# Side-chain swaps in an antibody against a Kitasatospora protein

The target is an Immunity protein 35 domain-containing protein from Kitasatospora. Its site spans helices, strands and loops, mixing hydrophobic and charged side chains.

Target sequence: MLSRSEAHDRAKEFLDQHYVNDPMTIVLQPELTAEHDWAWAVRFDSQEHLDTGDIFKAPFNRLLIVPKDGSPVHLAPTGFTMDQTAHYLGTGEHPGQQTEG

The binder is an antibody Fv with heavy (HC) and light (LC) chains, each numbered sequentially.

Starting sequences: VH: EVQLQQSGAELVRPGALVKLSCKASGFTITKYGMHWVKQRPEQGLELIGWISPSKGKTIYDPKFQDKASITADTSSNTAYLQLSSLTSEDTAVYYCARNIGPTGLYWGQGTTLTVSS VL: DIKMTQSPSSMSASLGESVTITCKASRDIWFDLSWYQQKPWKSPKTLIYYGKKLEDGVPSRFSGSGSGQDYSLTISSLESDDTATYYCLQTSGLIYTFGSGTKLELK

Structure prediction before any mutation:
Amino acid sequence: MLSRSEAHDRAKEFLDQHYVNDPMTIVLQPELTAEHDWAWAVRFDSQEHLDTGDIFKAPFNRLLIVPKDGSPVHLAPTGFTMDQTAHYLGTGEHPGQQTEG
Amino acid sequence: EVQLQQSGAELVRPGALVKLSCKASGFTITKYGMHWVKQRPEQGLELIGWISPSKGKTIYDPKFQDKASITADTSSNTAYLQLSSLTSEDTAVYYCARNIGPTGLYWGQGTTLTVSS
Amino acid sequence: DIKMTQSPSSMSASLGESVTITCKASRDIWFDLSWYQQKPWKSPKTLIYYGKKLEDGVPSRFSGSGSGQDYSLTISSLESDDTATYYCLQTSGLIYTFGSGTKLELK
Repeated sequence: MLSRSEAHDRAKEFLDQHYVNDPMTIVLQPELTAEHDWAWAVRFDSQEHLDTGDIFKAPFNRLLIVPKDGSPVHLAPTGFTMDQTAHYLGTGEHPGQQTEG
Repeated sequence: EVQLQQSGAELVRPGALVKLSCKASGFTITKYGMHWVKQRPEQGLELIGWISPSKGKTIYDPKFQDKASITADTSSNTAYLQLSSLTSEDTAVYYCARNIGPTGLYWGQGTTLTVSS
Repeated sequence: DIKMTQSPSSMSASLGESVTITCKASRDIWFDLSWYQQKPWKSPKTLIYYGKKLEDGVPSRFSGSGSGQDYSLTISSLESDDTATYYCLQTSGLIYTFGSGTKLELK
């Protein structure tokens, strides 16, 4: 079971790779990390968005899911309703393939 | 210290045009998202639009696209809201605001605009 | 566009009581939400940012909670100075949208 600290390390590894060729400067926001039964929800952003508040400088998705069992880190699905997100974070069950915003 | 000083109250007639100003000190206005917000007593707070430093353009709420023009003057460090074809529906307090990071706004003191025949 | 549904529109409560105001977004905004207090003839004042973080100088009897689409502002141990209108604001979208406001009056 990954600790909060280990989850942040895994999140940083994922983000460094995912954005390796992107001009954005990606940073974690560890103070916004939320714990769920099966995963850590880890918030991140770009320094450019943090500095200016300009949403055009932000990553499209700013939430990572880090499973506590060591399963692959992944971006939180977009377009989920409140109930779908709560269900996913509570159970690990994906509500379907619909992620349209 | 960060300050947003807005221009004084305006009393104008229908059909006129008005330009409200918001002078910044303590920061450079073209570095941040600068927003204009309308408030009527019964309508709450509505974003009019904002200037994007990364796009160099103003982004408007569609409701205000034909009503408002938002500009900024770097040399005077001042943002402007121009309102055209004024009607009684434009009677409101208008705020300028700067982003404090992604979720916060720092507000000017507001400018009261009254449109009266 | 992200729509914000704020409730209730108004409420009346006694000194020392606790009240809760809610905002629901039309999609996930994952902590891109702030709460503001506005007193008559004054500009809005930030209370909470990132859905739960208290702004410096704001009393700890104000608290924010929620995630995803559903957020709440709780004011405990109400004081007369808390008479104001409260707004939420989402900043996740290209166009920011406010909740419709909650007018709180103390008896």

Nothing here is measured: structures and outcomes alike are computed predictions. Each variant is compared with the parent, the best design so far, and its swaps carry forward only where stated.

## 1. HC Lys55

How does proline in place of HC Lys55 affect recognition of the target?

Predicted recognition looks essentially the same. This CDR-H2 lysine rests against target Phe56, while proline makes no lasting contact, suggesting that the lysine's contribution is dispensable.

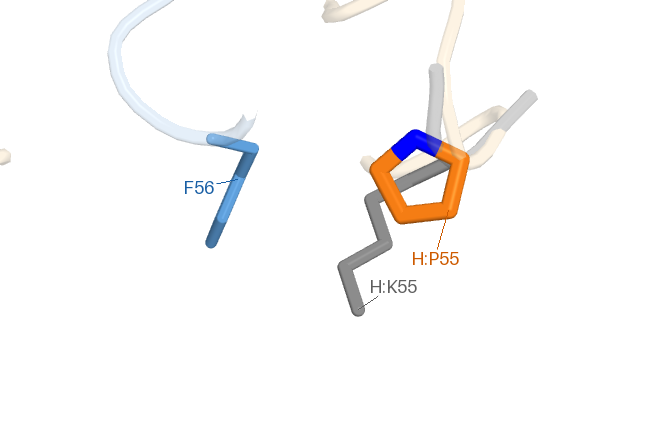
Proline in place of HC Lys55 near target Phe56, with the old side chain gray, the new one orange and the target blue. In every panel, a dashed line is a polar contact in that particular model; some don't hold up in repeat predictions, and the text doesn't count them.

## 2. LC Asp32

Is serine in place of LC Asp32 positive, negative or null for affinity?

Negative, the prediction says. The CDR-L1 aspartate forms salt bridges with target Arg43 and Arg62, which neutral serine cannot make. That loss is a plausible cause, though the variant has no reliable pose.

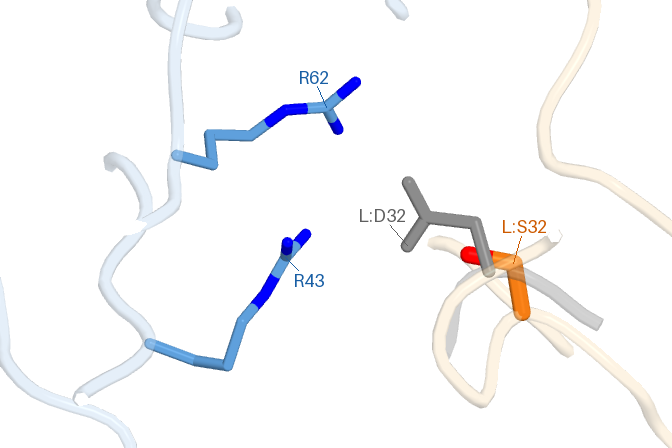
Serine in place of LC Asp32, with target Arg43 and Arg62.

## 3. HC Gly33 and LC Lys52

Do arginine in place of HC Gly33 and tyrosine in place of LC Lys52 make the binder stickier?

No, it is predicted to be less sticky. In the parent, the glycine grazes target Thr52, and the lysine grazes target Glu31 and Leu32. The variant cannot be placed confidently, and either swap could be responsible.

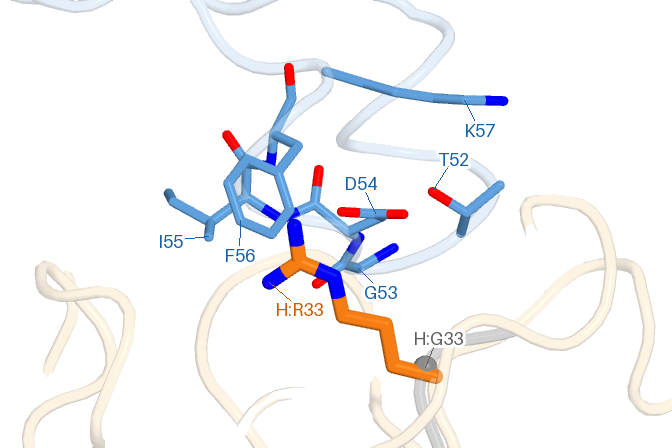
Arginine in place of HC Gly33, overlaid on the parent's pose, with target Thr52 through Lys57.

## 4. HC Gly33

Is there any binding benefit from glutamate in place of HC Gly33?

None; it is a predicted liability. Glutamate's contacts are uncertain, but this CDR-H1 position beside target Thr52 may lack room for a long, charged side chain.

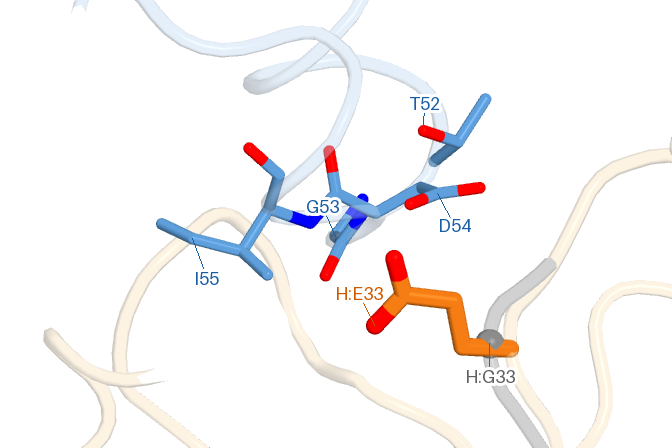
Glutamate in place of HC Gly33, overlaid on the parent's pose, with target Thr52 through Ile55.

## 5. HC Gly33

Does lysine in place of HC Gly33 make a better binder?

No, a worse one is predicted, with no dependable pose. Since both charges fare poorly beside target Thr52, size seems a likelier problem than the sign of the charge.

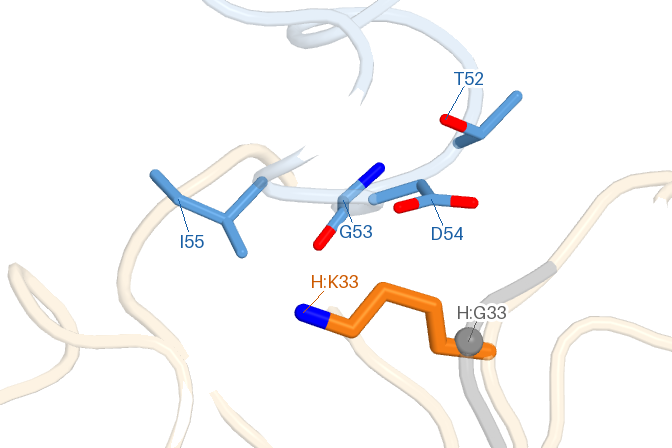
Lysine in place of HC Gly33, overlaid on the parent's pose, with target Thr52 through Ile55.

## 6. HC Pro53 and LC Tyr50

What happens to recognition with arginine in place of HC Pro53 and asparagine in place of LC Tyr50?

Modelled recognition suffers. The proline sits against target Asp54, while the tyrosine hydrogen-bonds to target Gln29 and leans on Leu32. Losing either ring could loosen the fit, but the new contacts are unknown.

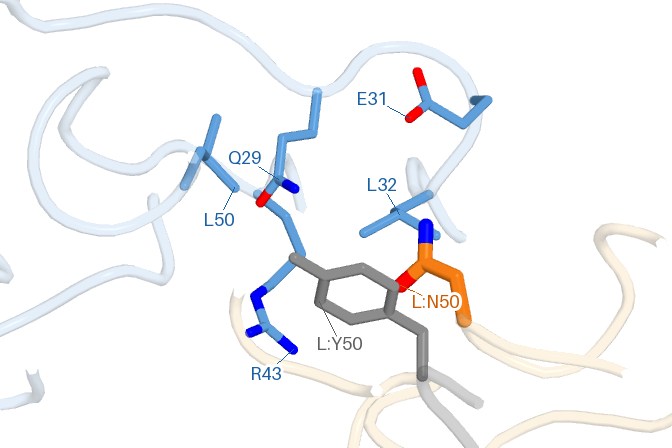
Asparagine in place of LC Tyr50, with target Gln29, Leu32 and Arg43.

## 7. HC Gly101 and LC Phe31

How would you rate methionine in place of HC Gly101, with leucine in place of LC Phe31, for affinity?

Negative, as computed. The glycine only brushes target Leu50 and Gly53, and the phenylalanine only brushes target Leu32. Without a trustworthy pose for the variant, these faint contacts do not explain the decline.

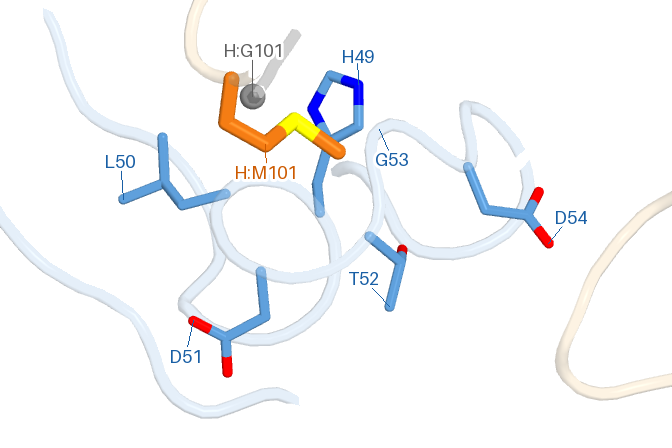
Methionine in place of HC Gly101, overlaid on the parent's pose, with target His49 through Asp54.

## 8. HC Gly101 and LC Leu94

Is the binder stickier with isoleucine in place of HC Gly101 and arginine in place of LC Leu94?

Yes, it is predicted to be stickier, and both swaps carry forward. Isoleucine in CDR-H3 presses against hydrophobic target Leu50, and arginine in CDR-L3 retains leucine's contact with target Phe56. LC Ser92 gains a hydrogen bond to target Arg62, while HC Pro102 loses contact with target His49 and Leu50. Neither swap can be credited alone.

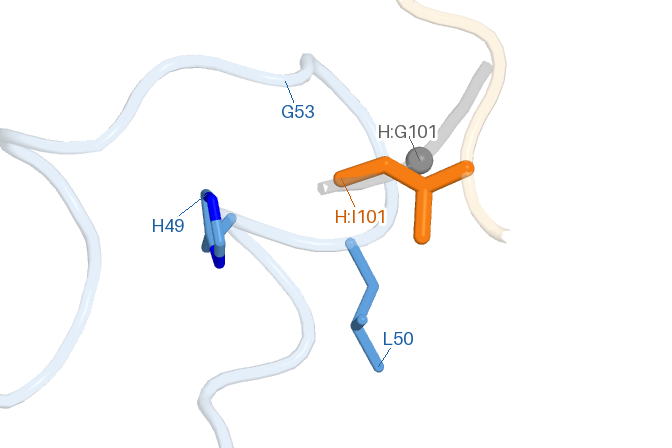
Isoleucine in place of HC Gly101, with target His49, Leu50 and Gly53.

## 9. HC Ile29

Does valine in place of HC Ile29 bring any binding benefit?

Yes, a predicted benefit, and the swap is kept. Neither residue steadily touches the target from this CDR-H1 position, so contacts leave the gain unexplained.

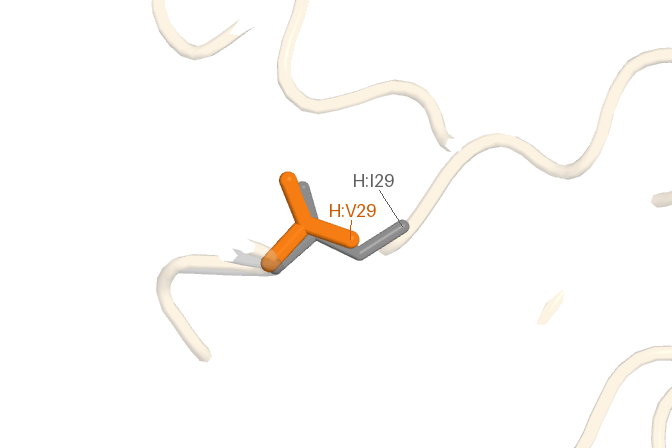
Valine in place of HC Ile29, with no target residue close enough to draw.

## 10. LC Tyr50

Is this a better binder with glutamate in place of LC Tyr50?

No, it is predicted to be far worse, and its pose is uncertain. Glutamate probably cannot reproduce the CDR-L2 tyrosine's combination of a hydrogen bond to target Gln29 and a broad surface against Leu32.

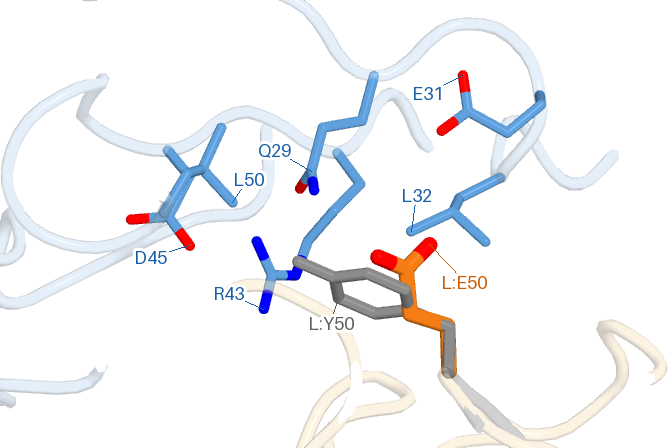
Glutamate in place of LC Tyr50, overlaid on the parent's pose, with target Gln29, Glu31, Leu32 and Asp45.

## 11. LC Asp32

What does asparagine in place of LC Asp32 do to recognition?

Predicted recognition suffers greatly, and no reliable pose emerges. Asparagine has nearly aspartate's shape but no charge, which points to the salt bridges with target Arg43 and Arg62 as what matters.

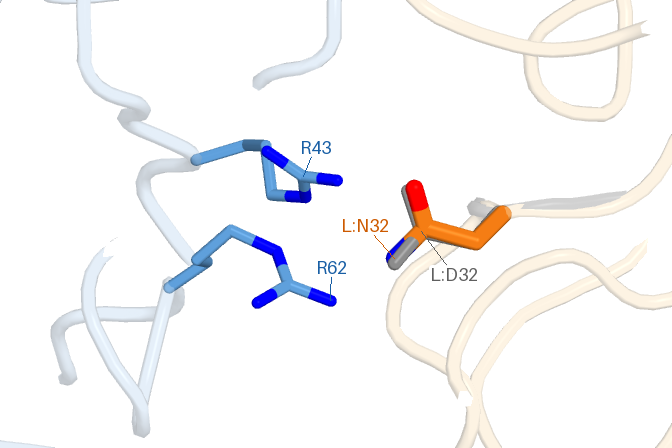
Asparagine in place of LC Asp32, overlaid on the parent's pose, with target Arg43 and Arg62.

## 12. LC Ser92

Would you rate aspartate in place of LC Ser92 as positive, negative or null for affinity?

Strongly negative, by prediction. In this parent, serine only skims target Ile55 and Arg62. Aspartate gains a salt bridge to that arginine, while LC Phe31 loses contact with target Leu32. These changes hardly explain so large a drop, though the new charge might compete with LC Asp32.

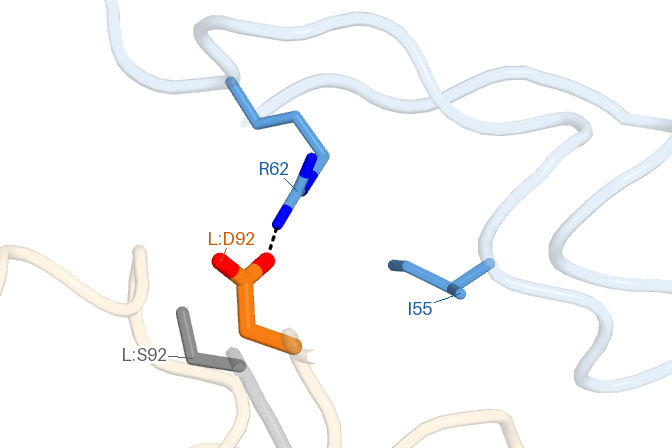
Aspartate in place of LC Ser92, with target Ile55 and Arg62.

## 13. LC Tyr50

Does arginine in place of LC Tyr50 make the binder stickier?

No, it is expected to be far less sticky. Its placement is unresolved, but arginine may forfeit tyrosine's fit against target Gln29 and Leu32. Neither charge substitutes for the ring.

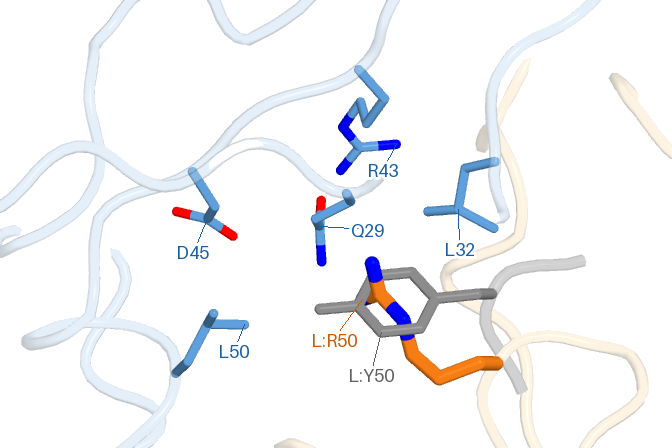
Arginine in place of LC Tyr50, with target Gln29, Leu32 and Arg43.

## 14. LC Asp32 and LC Ser92

Is there any binding benefit from serine in place of LC Asp32 plus tyrosine in place of LC Ser92?

None; the pair is a large predicted liability, with no dependable pose. Losing aspartate's salt bridges to target Arg43 and Arg62 probably contributes. The effect of tyrosine, at a position that skims target Ile55 and Arg62, cannot be separated out.

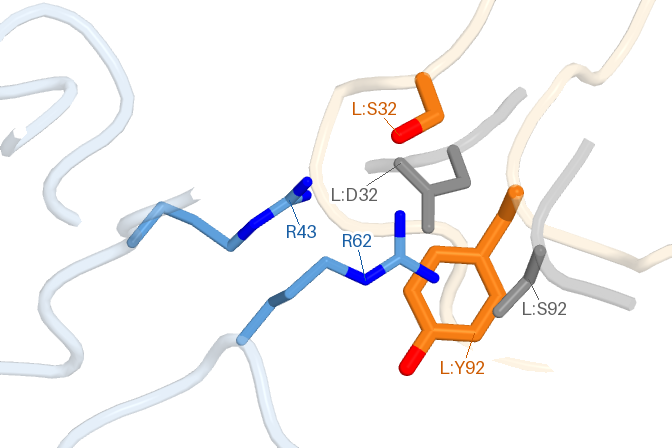
Serine in place of LC Asp32 and tyrosine in place of LC Ser92, with target Arg43 and Arg62.

## 15. HC Gly33

Does alanine in place of HC Gly33 make a better binder?

Yes, it is predicted to, and this variant becomes the parent. Glycine by now shares a backbone-to-backbone hydrogen bond with target Thr52. Alanine keeps it and nestles against target Gly53, while HC Pro102 regains contact with target His49. A methyl group apparently fits where longer side chains do not.

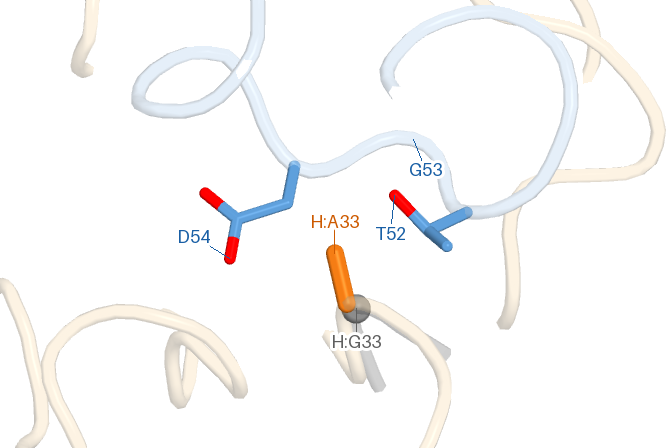
Alanine in place of HC Gly33, with target Thr52, Gly53 and Asp54.

## 16. HC Ser52

How does recognition respond to lysine in place of HC Ser52?

Computed recognition suffers badly, leaving the pose in doubt. This CDR-H2 serine hydrogen-bonds to target Asp54 and lies against Phe56. Lysine complements the aspartate's charge but is probably too long for the space.

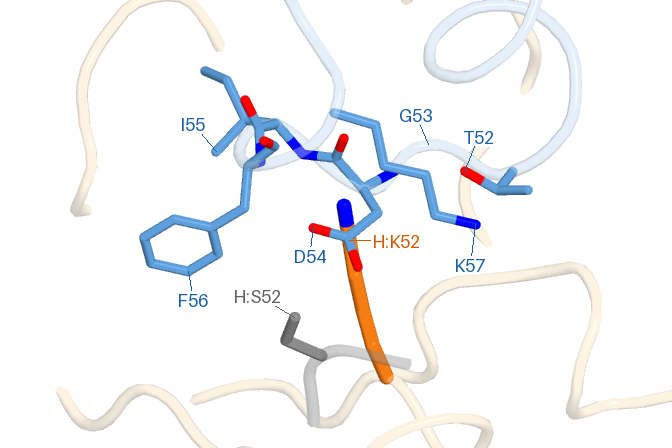
Lysine in place of HC Ser52, overlaid on the parent's pose, with target Thr52 through Lys57.

## 17. LC Asp28

Is proline in place of LC Asp28 positive, negative or null for affinity?

Positive, as modelled, and the swap carries forward. Aspartate's hydrogen bond to target Thr85 gives way to packing against target Thr78, Phe80 and Thr85. LC Phe31 and LC Tyr50 also gain contact with target Arg43. The nonpolar ring seems to suit this patch and may steady CDR-L1.

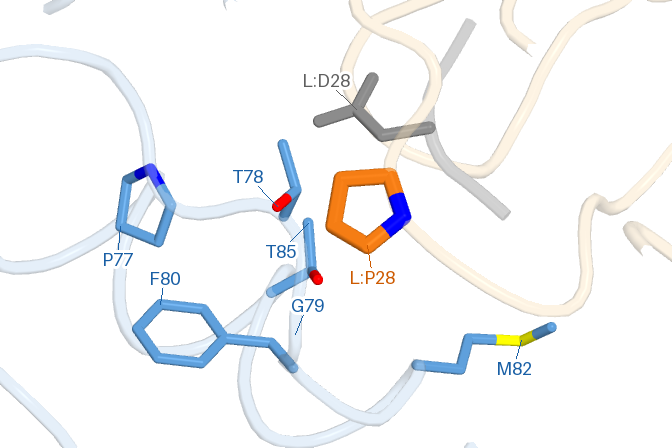
Proline in place of LC Asp28, with target Thr78, Phe80 and Thr85.

## 18. HC Ile59

Is the binder stickier with lysine in place of HC Ile59?

No, it is modelled as less sticky. Isoleucine rests on target Phe56, whereas lysine finds no steady partner, so lost hydrophobic packing is a plausible cause. Other contacts shift too. HC Lys57 takes over from HC Lys55 against target Phe56, and LC Arg94 reaches target Ile55. HC Ser54 parts from target Lys57, and LC Tyr50 from target Arg43.

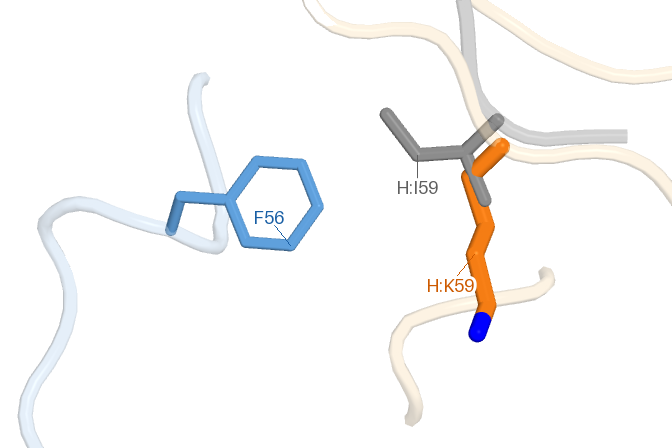
Lysine in place of HC Ile59, with target Phe56.

## The resulting design

Variant 17 is the best overall, predicted to be far better than the start and to have a confidently placed interface. It carries HC Val29, Ala33 and Ile101, with LC Pro28 and Arg94.

Final sequences: VH: EVQLQQSGAELVRPGALVKLSCKASGFTVTKYAMHWVKQRPEQGLELIGWISPSKGKTIYDPKFQDKASITADTSSNTAYLQLSSLTSEDTAVYYCARNIIPTGLYWGQGTTLTVSS VL: DIKMTQSPSSMSASLGESVTITCKASRPIWFDLSWYQQKPWKSPKTLIYYGKKLEDGVPSRFSGSGSGQDYSLTISSLESDDTATYYCLQTSGRIYTFGSGTKLELK

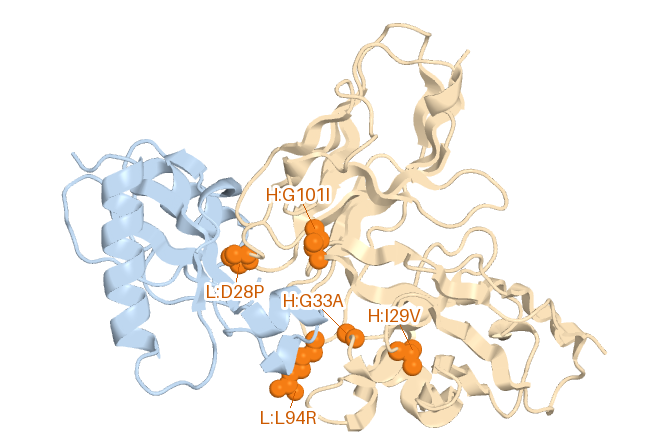
The whole final complex, with the target pale blue, the binder pale orange and side chains that differ from the start as orange spheres.

## What this target wants

Along target Thr52 to Phe56, the predictions favor small side chains at close quarters, namely HC Ala33 and the hydrogen-bonding HC Ser52, plus hydrophobic HC Ile59 against the target's phenylalanine. HC Trp50 and Ser54 also engage this stretch but are untested.

On the light chain, they favor the negative charge of LC Asp32 facing target Arg43 and Arg62, aromatic LC Tyr50 against target Gln29 and Leu32, and compact, nonpolar LC Pro28 by target Phe80. HC Val29 is favored without steady contact, while HC Ile101 and LC Arg94 are supported only as a pair.

The predictions argue against long, charged replacements for HC Ala33, Ser52 or Ile59, against neutralizing LC Asp32, and against trading LC Tyr50 for a charged residue. They also disfavor aspartate in place of LC Ser92, a reminder that a new salt bridge need not improve a design.